Interviewer: The site offers a loop at the start of the chain, an exposed strand and part of a helix, with greasy side chains lying among charged ones. A binder has to cover the former while accommodating the latter. The protein is 5'-methylthioadenosine phosphorylase from Anaerospora, and the binder is a nanobody, numbered sequentially along its chain.

The target sequence is: MNLLKTDFAIIGDTDTLTSDFPMDTGEAGMEILADEMVFETPYGQSPVFRLFALDDRQVITCRLQGGALVSDQSEEIRQAFWVLREVGVKRIIAPGCVRGINPLLEAGDIIIPEDYINLPPRSHVFLEGNARLIMEQALCPELRDELVESGRETGEGRIFSRGIYAVNSASPGESPAELSLLKGHADITGHRLCPEVYLARQLGACYAGVYLVAGGSRAVDTSLLNAVVIAAVRNLAAVGNCDCKAIAKEMQRDIYTPGEM

The starting binder is: EVKLVESGGGLVQPGGSLRLSCAASGSTFILYNMGWYRQTPGKQRDLVADIRIESLKAYGDSVKGRFTISRDNTKNTVYLQMNSLKPEDTAVYYCYGATESDESYWGQGTQVTVSS

This is the structural model for those sequences.
């Protein structure tokens, strides 16, 4: 049992994952391998991780803290992604909740965006040094395709395979004028995805988000979202045919080119 | 064949300290990760600490800040320094180790009892 080497990660938060995740999904073939793990990192102690088996593969998962006091959630995310690098994670699925901007979206819909707009500045977007990030295909096409397929195989709910995620702050929320502006350019808004996607690119890992459209109430059930996530991880290969690793190598070559600094 | 041999268990008062050791014998290679699990009767084994060959460390949340794992790769030995012990730490402590190809090895366990 090699607890410190894992190919797959699920990075969610307290709005989407329960304290009993993944066992509360009721899916077969799961076993907790290490409950409530914390890691020493150069940025402080990591958030709590859980390691579980899903059939013949290991999955590491983390429930990020959310809320209005997360003025530095980027530090928690940086700690988490440092751990993901050290344990060798290659494929990252990030469930979350979002607000629908596109009027076709309804509470309970699941959406898998293909791209994002990052409006607010973010701190802690790098694990080490300064890297020139290449954010083409930032959301991995292979992970997105598997999430869509897994979602449709459930036969439940509505699954949207495209969309633009507008990244914003958890507090304050968008003004009416800001929402009007976003309406022409984005389908959903939330406070996840960045800096996670920047950190994933630095790891050379694949990253994709899968999001539940929240209603005005807190009664929206996350069980379908979490079932889709588990199904997708069960079906993914550890090594795919996407360009994510190649793009990360391009970034490293730019850093190591002598005389261009 | 690789054998893991624990030592250092025993009886200690609450607030006390113990140091566990586990040596891997019969191996010509260094185990990729080594660590400690603990088990109380009728419960599953819980992770206490794990250390990778390059010194990456992980702890069970209930022991963080009180327990420290270390290893000596020249002796193929892992150590667990247990401070500020509580009655809840009473368990059988198992050493484990694994190769990079995920072959696992377990010790026979050593009893730790925290009682006044």
């Amino acid at each position: 049992m090699n607890l410190l080497k894992t190919d797959f990660a699920i990075i969610g938060d307290t709005d989407t994952l329960t304290s009993d995740f993944p066992m509360d999904t009721g899916e077969a073939g799961m076993e907790i391998l290490a409950d409530e793990m914390v890691f020493e990192t150069p940025y402080g102690q990591s958030p709590v991780f859980r390691l579980f088996a899903l059939d013949d593969r290991q999955v590491i998962t983390c429930r990020l803290q959310g809320g209005a006091l997360v003025s530095d959630q980027s530090e928690e995310i940086r700690q988490a992604f440092w751990v993901l690098r050290e344990v060798g994670v290659k494929r990252i699925i990030a469930p979350g909740c979002v607000r629908g901007i596109n009027p076709l979206l309804e509470a309970g819909d699941i959406i898998i965006p293909e791209d994002y707009i990052n409006l607010p500045p973010r701190s802690h977007v790098f694990l080490e040094g300064n890297a020139r990030l290449i954010m083409e295909q930032a959301l991995c096409p292979e992970l997105r395709d598997e999430l869509v397929e897994s979602g449709r195989e459930t036969g439940e709910g509505r699954i949207f395979s495209r969309g633009i995620y507008a990244v914003n702050s958890a507090s304050p929320g968008e003004s009416p004028a800001e929402l009007s502006l976003l309406k022409g350019h984005a389908d959903i808004t939330g406070h996840r995805l960045c800096p996670e996607v920047y950190l994933a690119r630095q790891l050379g890992a694949c990253y994709a988000g899968v999001y539940l459209v929240a209603g005005g109430s807190r009664a929206v059930d996350t069980s379908l979202l979490n079932a889709v996530v588990i199904a997708a991880v069960r079906n993914l290969a550890a090594v795919g045919n996407c360009d994510c690793k190649a793009i990360a190598k391009e970034m490293q070559r730019d850093i190591y080119t002598p005389g261009e600094m | 064949e690789v054998k893991l041999v624990e030592s250092g268990g025993g009886l200690v008062q609450p607030g006390g300290s113990l140091r566990l050791s586990c040596a891997a014998s019969g191996s010509t290679f260094i185990l990729y990760n080594m660590g400690w699990y603990r088990q109380t009767p009728g419960k599953q084994r819980d992770l206490v600490a794990d250390i990778r060959i390059e010194s990456l460390k992980a702890y069970g949340d209930s022991v963080k800040g009180r327990f420290t794992i270390s290893r000596d790769n020249t002796k193929n030995t892992v150590y667990l320094q247990m401070n500020s012990l509580k009655p809840e730490d009473t368990a059988v402590y198992y050493c484990y180790g694994a190769t990079e190809s995920d072959e696992s090895y377990w010790g026979q366990g050593t009893q730790v009892t925290v009682s006044s």

Designer: The structures and every rise or fall in binding here are computed, and no measurement confirms them.

Interviewer: Take N33S. The binder's Asn33, in CDR1, only grazes the target's Asn2 and Leu3. Is it worth making?

Designer: Probably not; binding is predicted to fall. The candidate has no reliable pose, so its contacts are unknown. Serine may be too short to reach the loop.

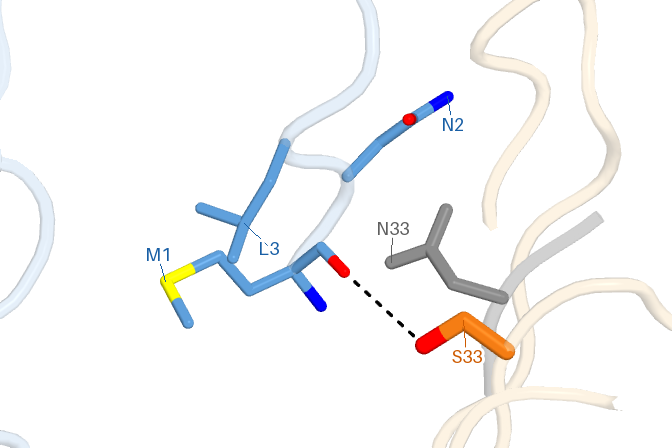
The N33S edit beside target Met1, Asn2 and Leu3, with the old side chain gray, the new one orange and the target's residues blue. The close-ups each come from a single predicted structure, whose polar contacts are dashed; some don't hold up in repeat predictions, and the text doesn't count them.

Interviewer: Ala98, in the binder's CDR3, brushes the target's Met1. What affinity change is expected for A98Y?

Designer: A decrease, with no clear placement on the target. There may be too little room for a ring there.

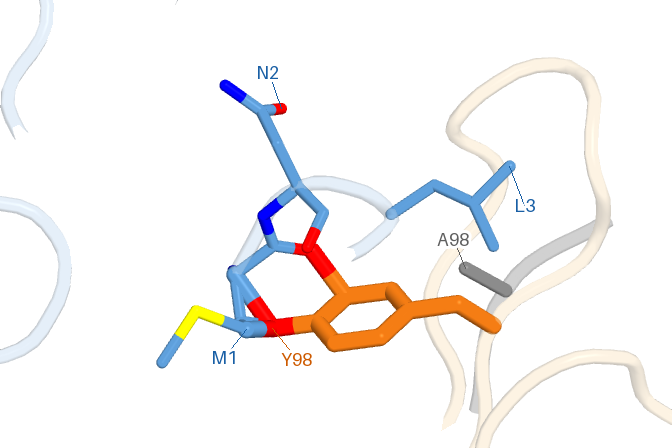
A98Y near target Met1, Asn2 and Leu3.

Interviewer: The binder's Tyr59, in CDR2, pairs backbone to backbone with target Val38 and rests against Glu40. Should I prioritize Y59N?

Designer: No, predicted binding drops sharply, and the docking becomes uncertain. Asparagine keeps the same backbone groups, so I suspect the ring matters, covering Glu40 and steadying the paired strands.

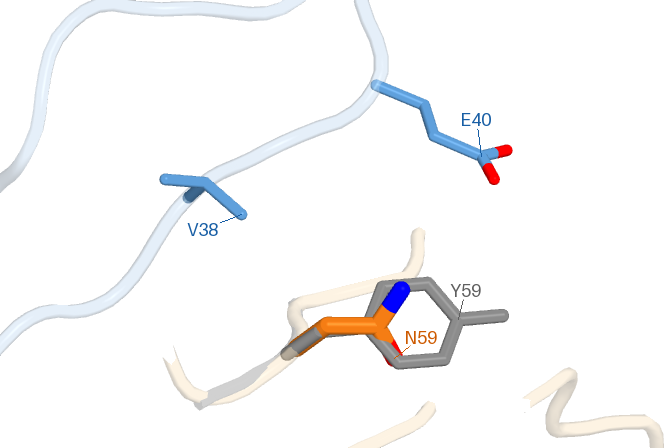
Y59N overlaid on the parent's pose, with target Val38 and Glu40.

Interviewer: Now I30S together with A98Y. The binder's Ile30, in CDR1, has no lasting target contact, and Ala98 brushes Met1. Does binding improve on the parent sequence?

Designer: No, it declines steeply in the prediction, and no dependable pose emerges. This fares worse than A98Y alone, hinting that Ile30 supports its own loop, though I30S never appears separately.

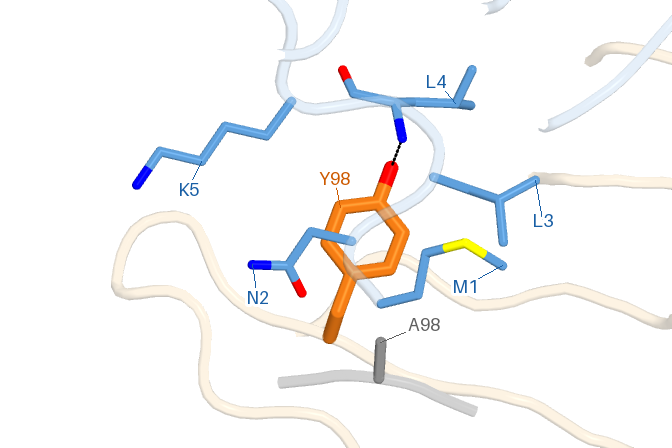
A98Y, from the paired candidate, beside target Met1 through Lys5.

Interviewer: The binder's Ala58, in CDR2, sits against target Phe39. Is A58E a poorer binder?

Designer: Yes, it is predicted to be much poorer, with no settled arrangement. Glutamate would probably crowd a hydrophobic surface and lose its water without finding a partner for its charge.

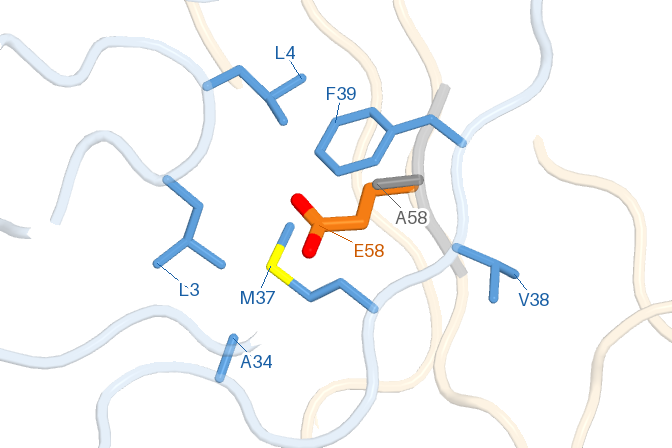
A58E overlaid on the parent's pose, near target Leu4, Met37 and Phe39.

Interviewer: Could A98K, replacing that alanine next to target Met1, weaken the interaction?

Designer: Yes, a large loss is expected, and the binder's position is unresolved. Tyrosine and lysine differ chemically but both dwarf alanine, which suggests that space is the limit.

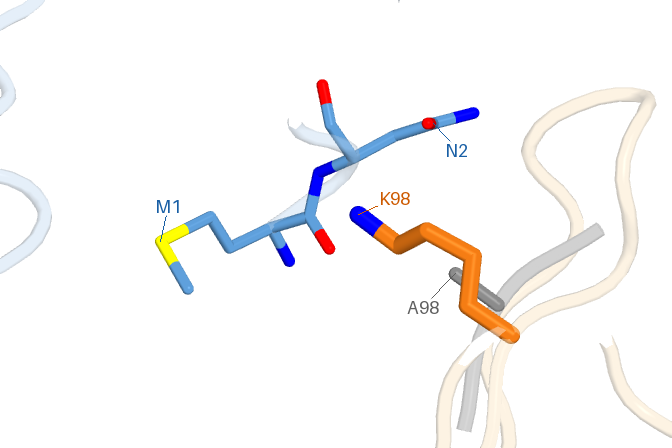
A98K beside target Met1 and Asn2.

Interviewer: I'm thinking about S104W. The binder's Ser104, in CDR3, hydrogen-bonds to the backbone of target Met1. Worth it?

Designer: Probably not; computed binding falls a long way, leaving no trustworthy pose. Tryptophan removes the hydroxyl and adds considerable bulk beside the loop, and either could hurt.

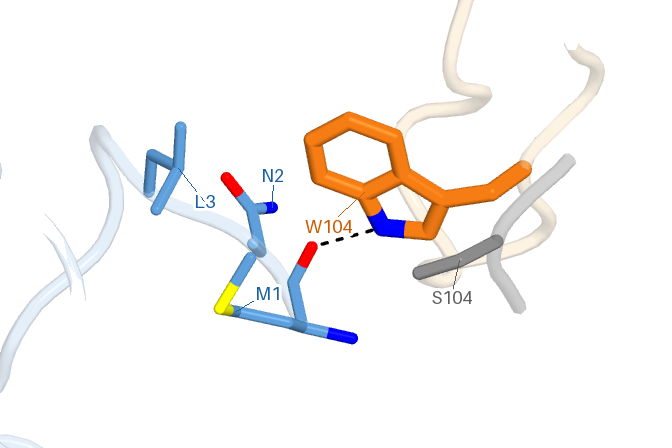
S104W near target Met1, Asn2 and Leu3.

Interviewer: What is expected from Y32K with A58L? The binder's Tyr32, in CDR1, leans on target Asn2, and Ala58 on Phe39.

Designer: A large decrease in affinity, without a well-defined complex. Leucine could overfill position 58, or lysine could be unwelcome near the target's Lys5, but the two edits can't be separated. The parent sequence is still the starting one.

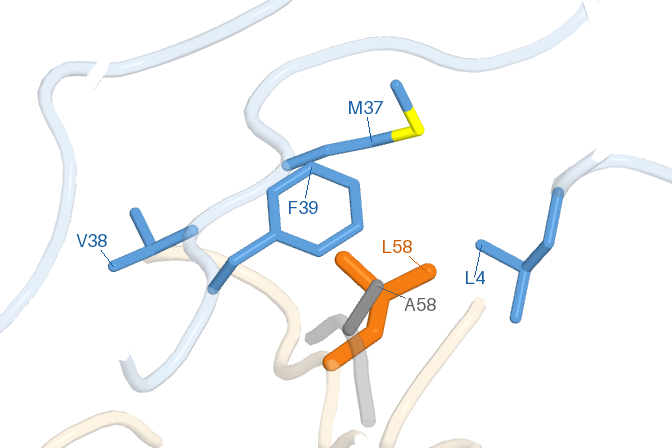
A58L, from the paired candidate, with target Leu4, Met37, Val38 and Phe39.

Interviewer: The binder's Arg52, in CDR2, lies against target Leu4, forms a salt bridge with Glu86 and hydrogen-bonds to that residue's backbone. Should I prioritize R52N?

Designer: Yes, predicted binding rises, and this becomes the parent sequence. Asn52 gives up both links to Glu86 and only skims Leu4, so the contacts don't explain the gain. Perhaps a compact polar residue fits more easily than a long charged one.

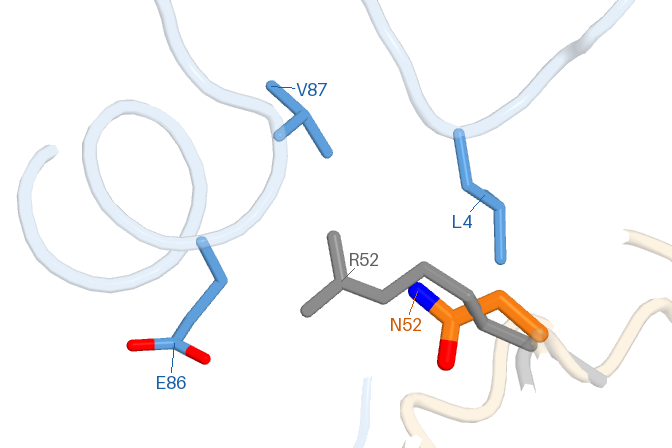
R52N with target Leu4, Glu86 and Val87.

Interviewer: The binder's Asp50, also in CDR2, presses on target Leu4. Does adding D50S improve on the new parent?

Designer: Yes, modelled binding improves, and the edit stays. Ser50 still meets Leu4. The binder's Asn33 now does too, while its Glu100 gains packing and a salt bridge with target Lys5. Removing a charge from beside leucine plausibly makes that surface cheaper to bury, especially with Arg52 no longer there to offset it.

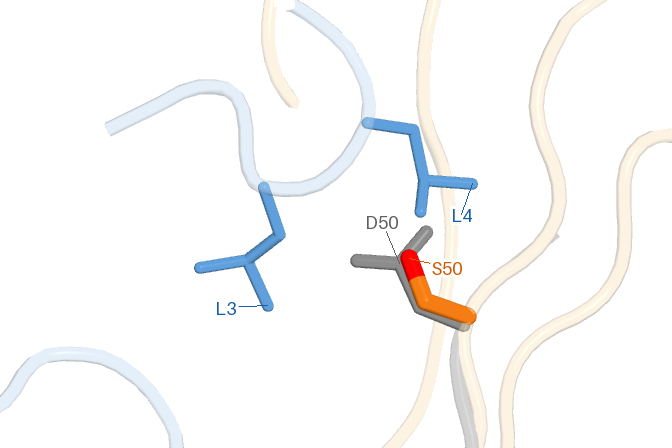
D50S beside target Leu3 and Leu4.

Interviewer: Between those positions, the binder's Ile51 hardly reaches target Leu4. Is I51T a poorer binder than the parent sequence?

Designer: No, it is predicted to be better, so it carries forward. Thr51 is just as marginal a contact, but other binder residues shift. Asn33 leaves Leu4 to rest on Asn2 and hydrogen-bond to the Leu3 backbone, Lys57 settles against Glu40, and Glu100 loses its salt bridge. The benefit is probably indirect, through how CDR2 sits.

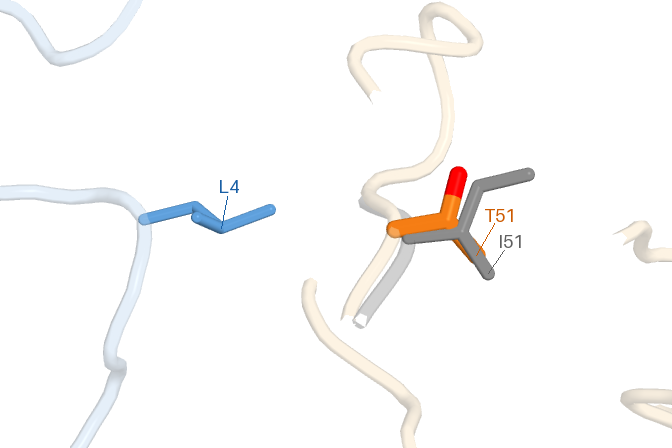
I51T near target Leu4.

Interviewer: Could Y32D with Y59F weaken the interaction? The binder's Tyr32 leans on target Asn2, while Tyr59 pairs with the Val38 backbone and covers Glu40.

Designer: Unlikely; the pair is expected to strengthen it, and both join the parent sequence. Asp32 hydrogen-bonds to Asn2, and Phe59 keeps tyrosine's contacts. The binder's Glu100 regains its salt bridge with Lys5, while Ser104 loses its bond to Met1. Neither edit can take the credit alone, but position 59 appears to need the ring more than the hydroxyl.

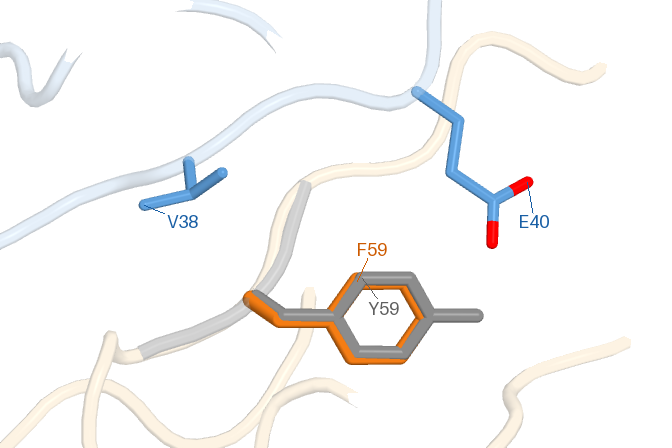
Y59F, from the paired candidate, with target Val38 and Glu40.

Interviewer: What about L56D? The binder's Leu56, in CDR2, nestles against target Leu4, Phe39, Trp82 and Glu86. Worth making?

Designer: Probably not; a steep fall in binding is predicted, and no convincing pose remains. Aspartate would put a negative charge in a largely hydrophobic hollow, next to an acidic residue.

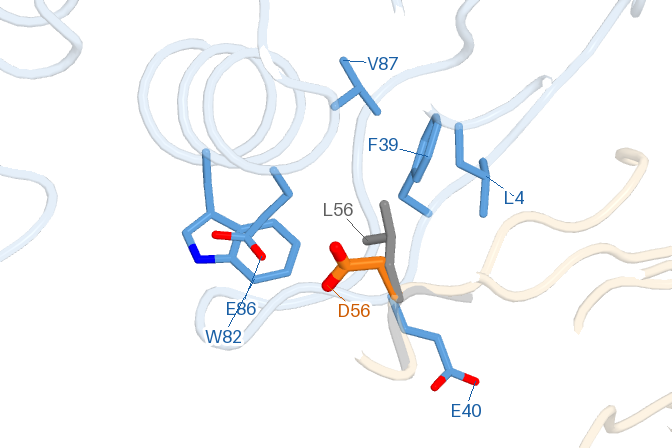
L56D overlaid on the parent's pose, among target Leu4, Phe39, Trp82 and Glu86.

Interviewer: In the current parent, the binder's Asn52 rests on target Leu4. What affinity change is expected for N52L?

Designer: A large decrease, with the binder's placement in doubt. A leucine neighbor evidently doesn't guarantee that leucine fits. Since asparagine outperforms arginine as well, the position may favor a compact, neutral, polar group.

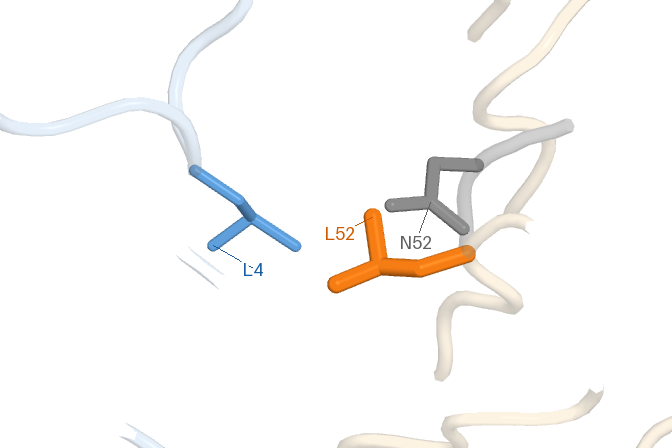
N52L beside target Leu4.

Interviewer: Which candidate is best overall, and what does this target want?

Designer: The one carrying Y32D, D50S, I51T, R52N and Y59F. Its predicted binding is far better than the starting binder's, and its interface is modelled with confidence.

Its sequence is: EVKLVESGGGLVQPGGSLRLSCAASGSTFILDNMGWYRQTPGKQRDLVASTNIESLKAFGDSVKGRFTISRDNTKNTVYLQMNSLKPEDTAVYYCYGATESDESYWGQGTQVTVSS

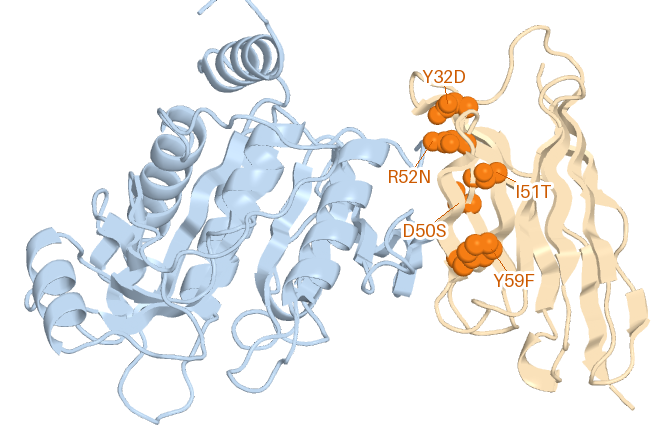
The whole final complex, with the target pale blue, the binder pale orange and the side chains that differ from the start as orange spheres.

Designer: The predictions favor a hydrophobic binder residue at 56, where leucine meets target Leu4, Phe39 and Trp82, and a small one at 58, over Met37 and Phe39. Binder residues 57, 59 and 61 pair through their backbones with target Glu40, Val38 and Glu36, preferably with an aromatic ring at 59. Framework Tyr37 and Leu47 cover target Leu3 and Met37, respectively.

Around target Leu4, the models prefer compact, uncharged polar side chains at binder positions 50 to 52, even at the price of a salt bridge. The target's opening loop is held by the binder's polar Asp32, Asn33, Glu100 and Asp102. They argue against charge at 56 or 58, bulk at 98 or 104, leucine at 52, serine at 33 and losing the ring at 59.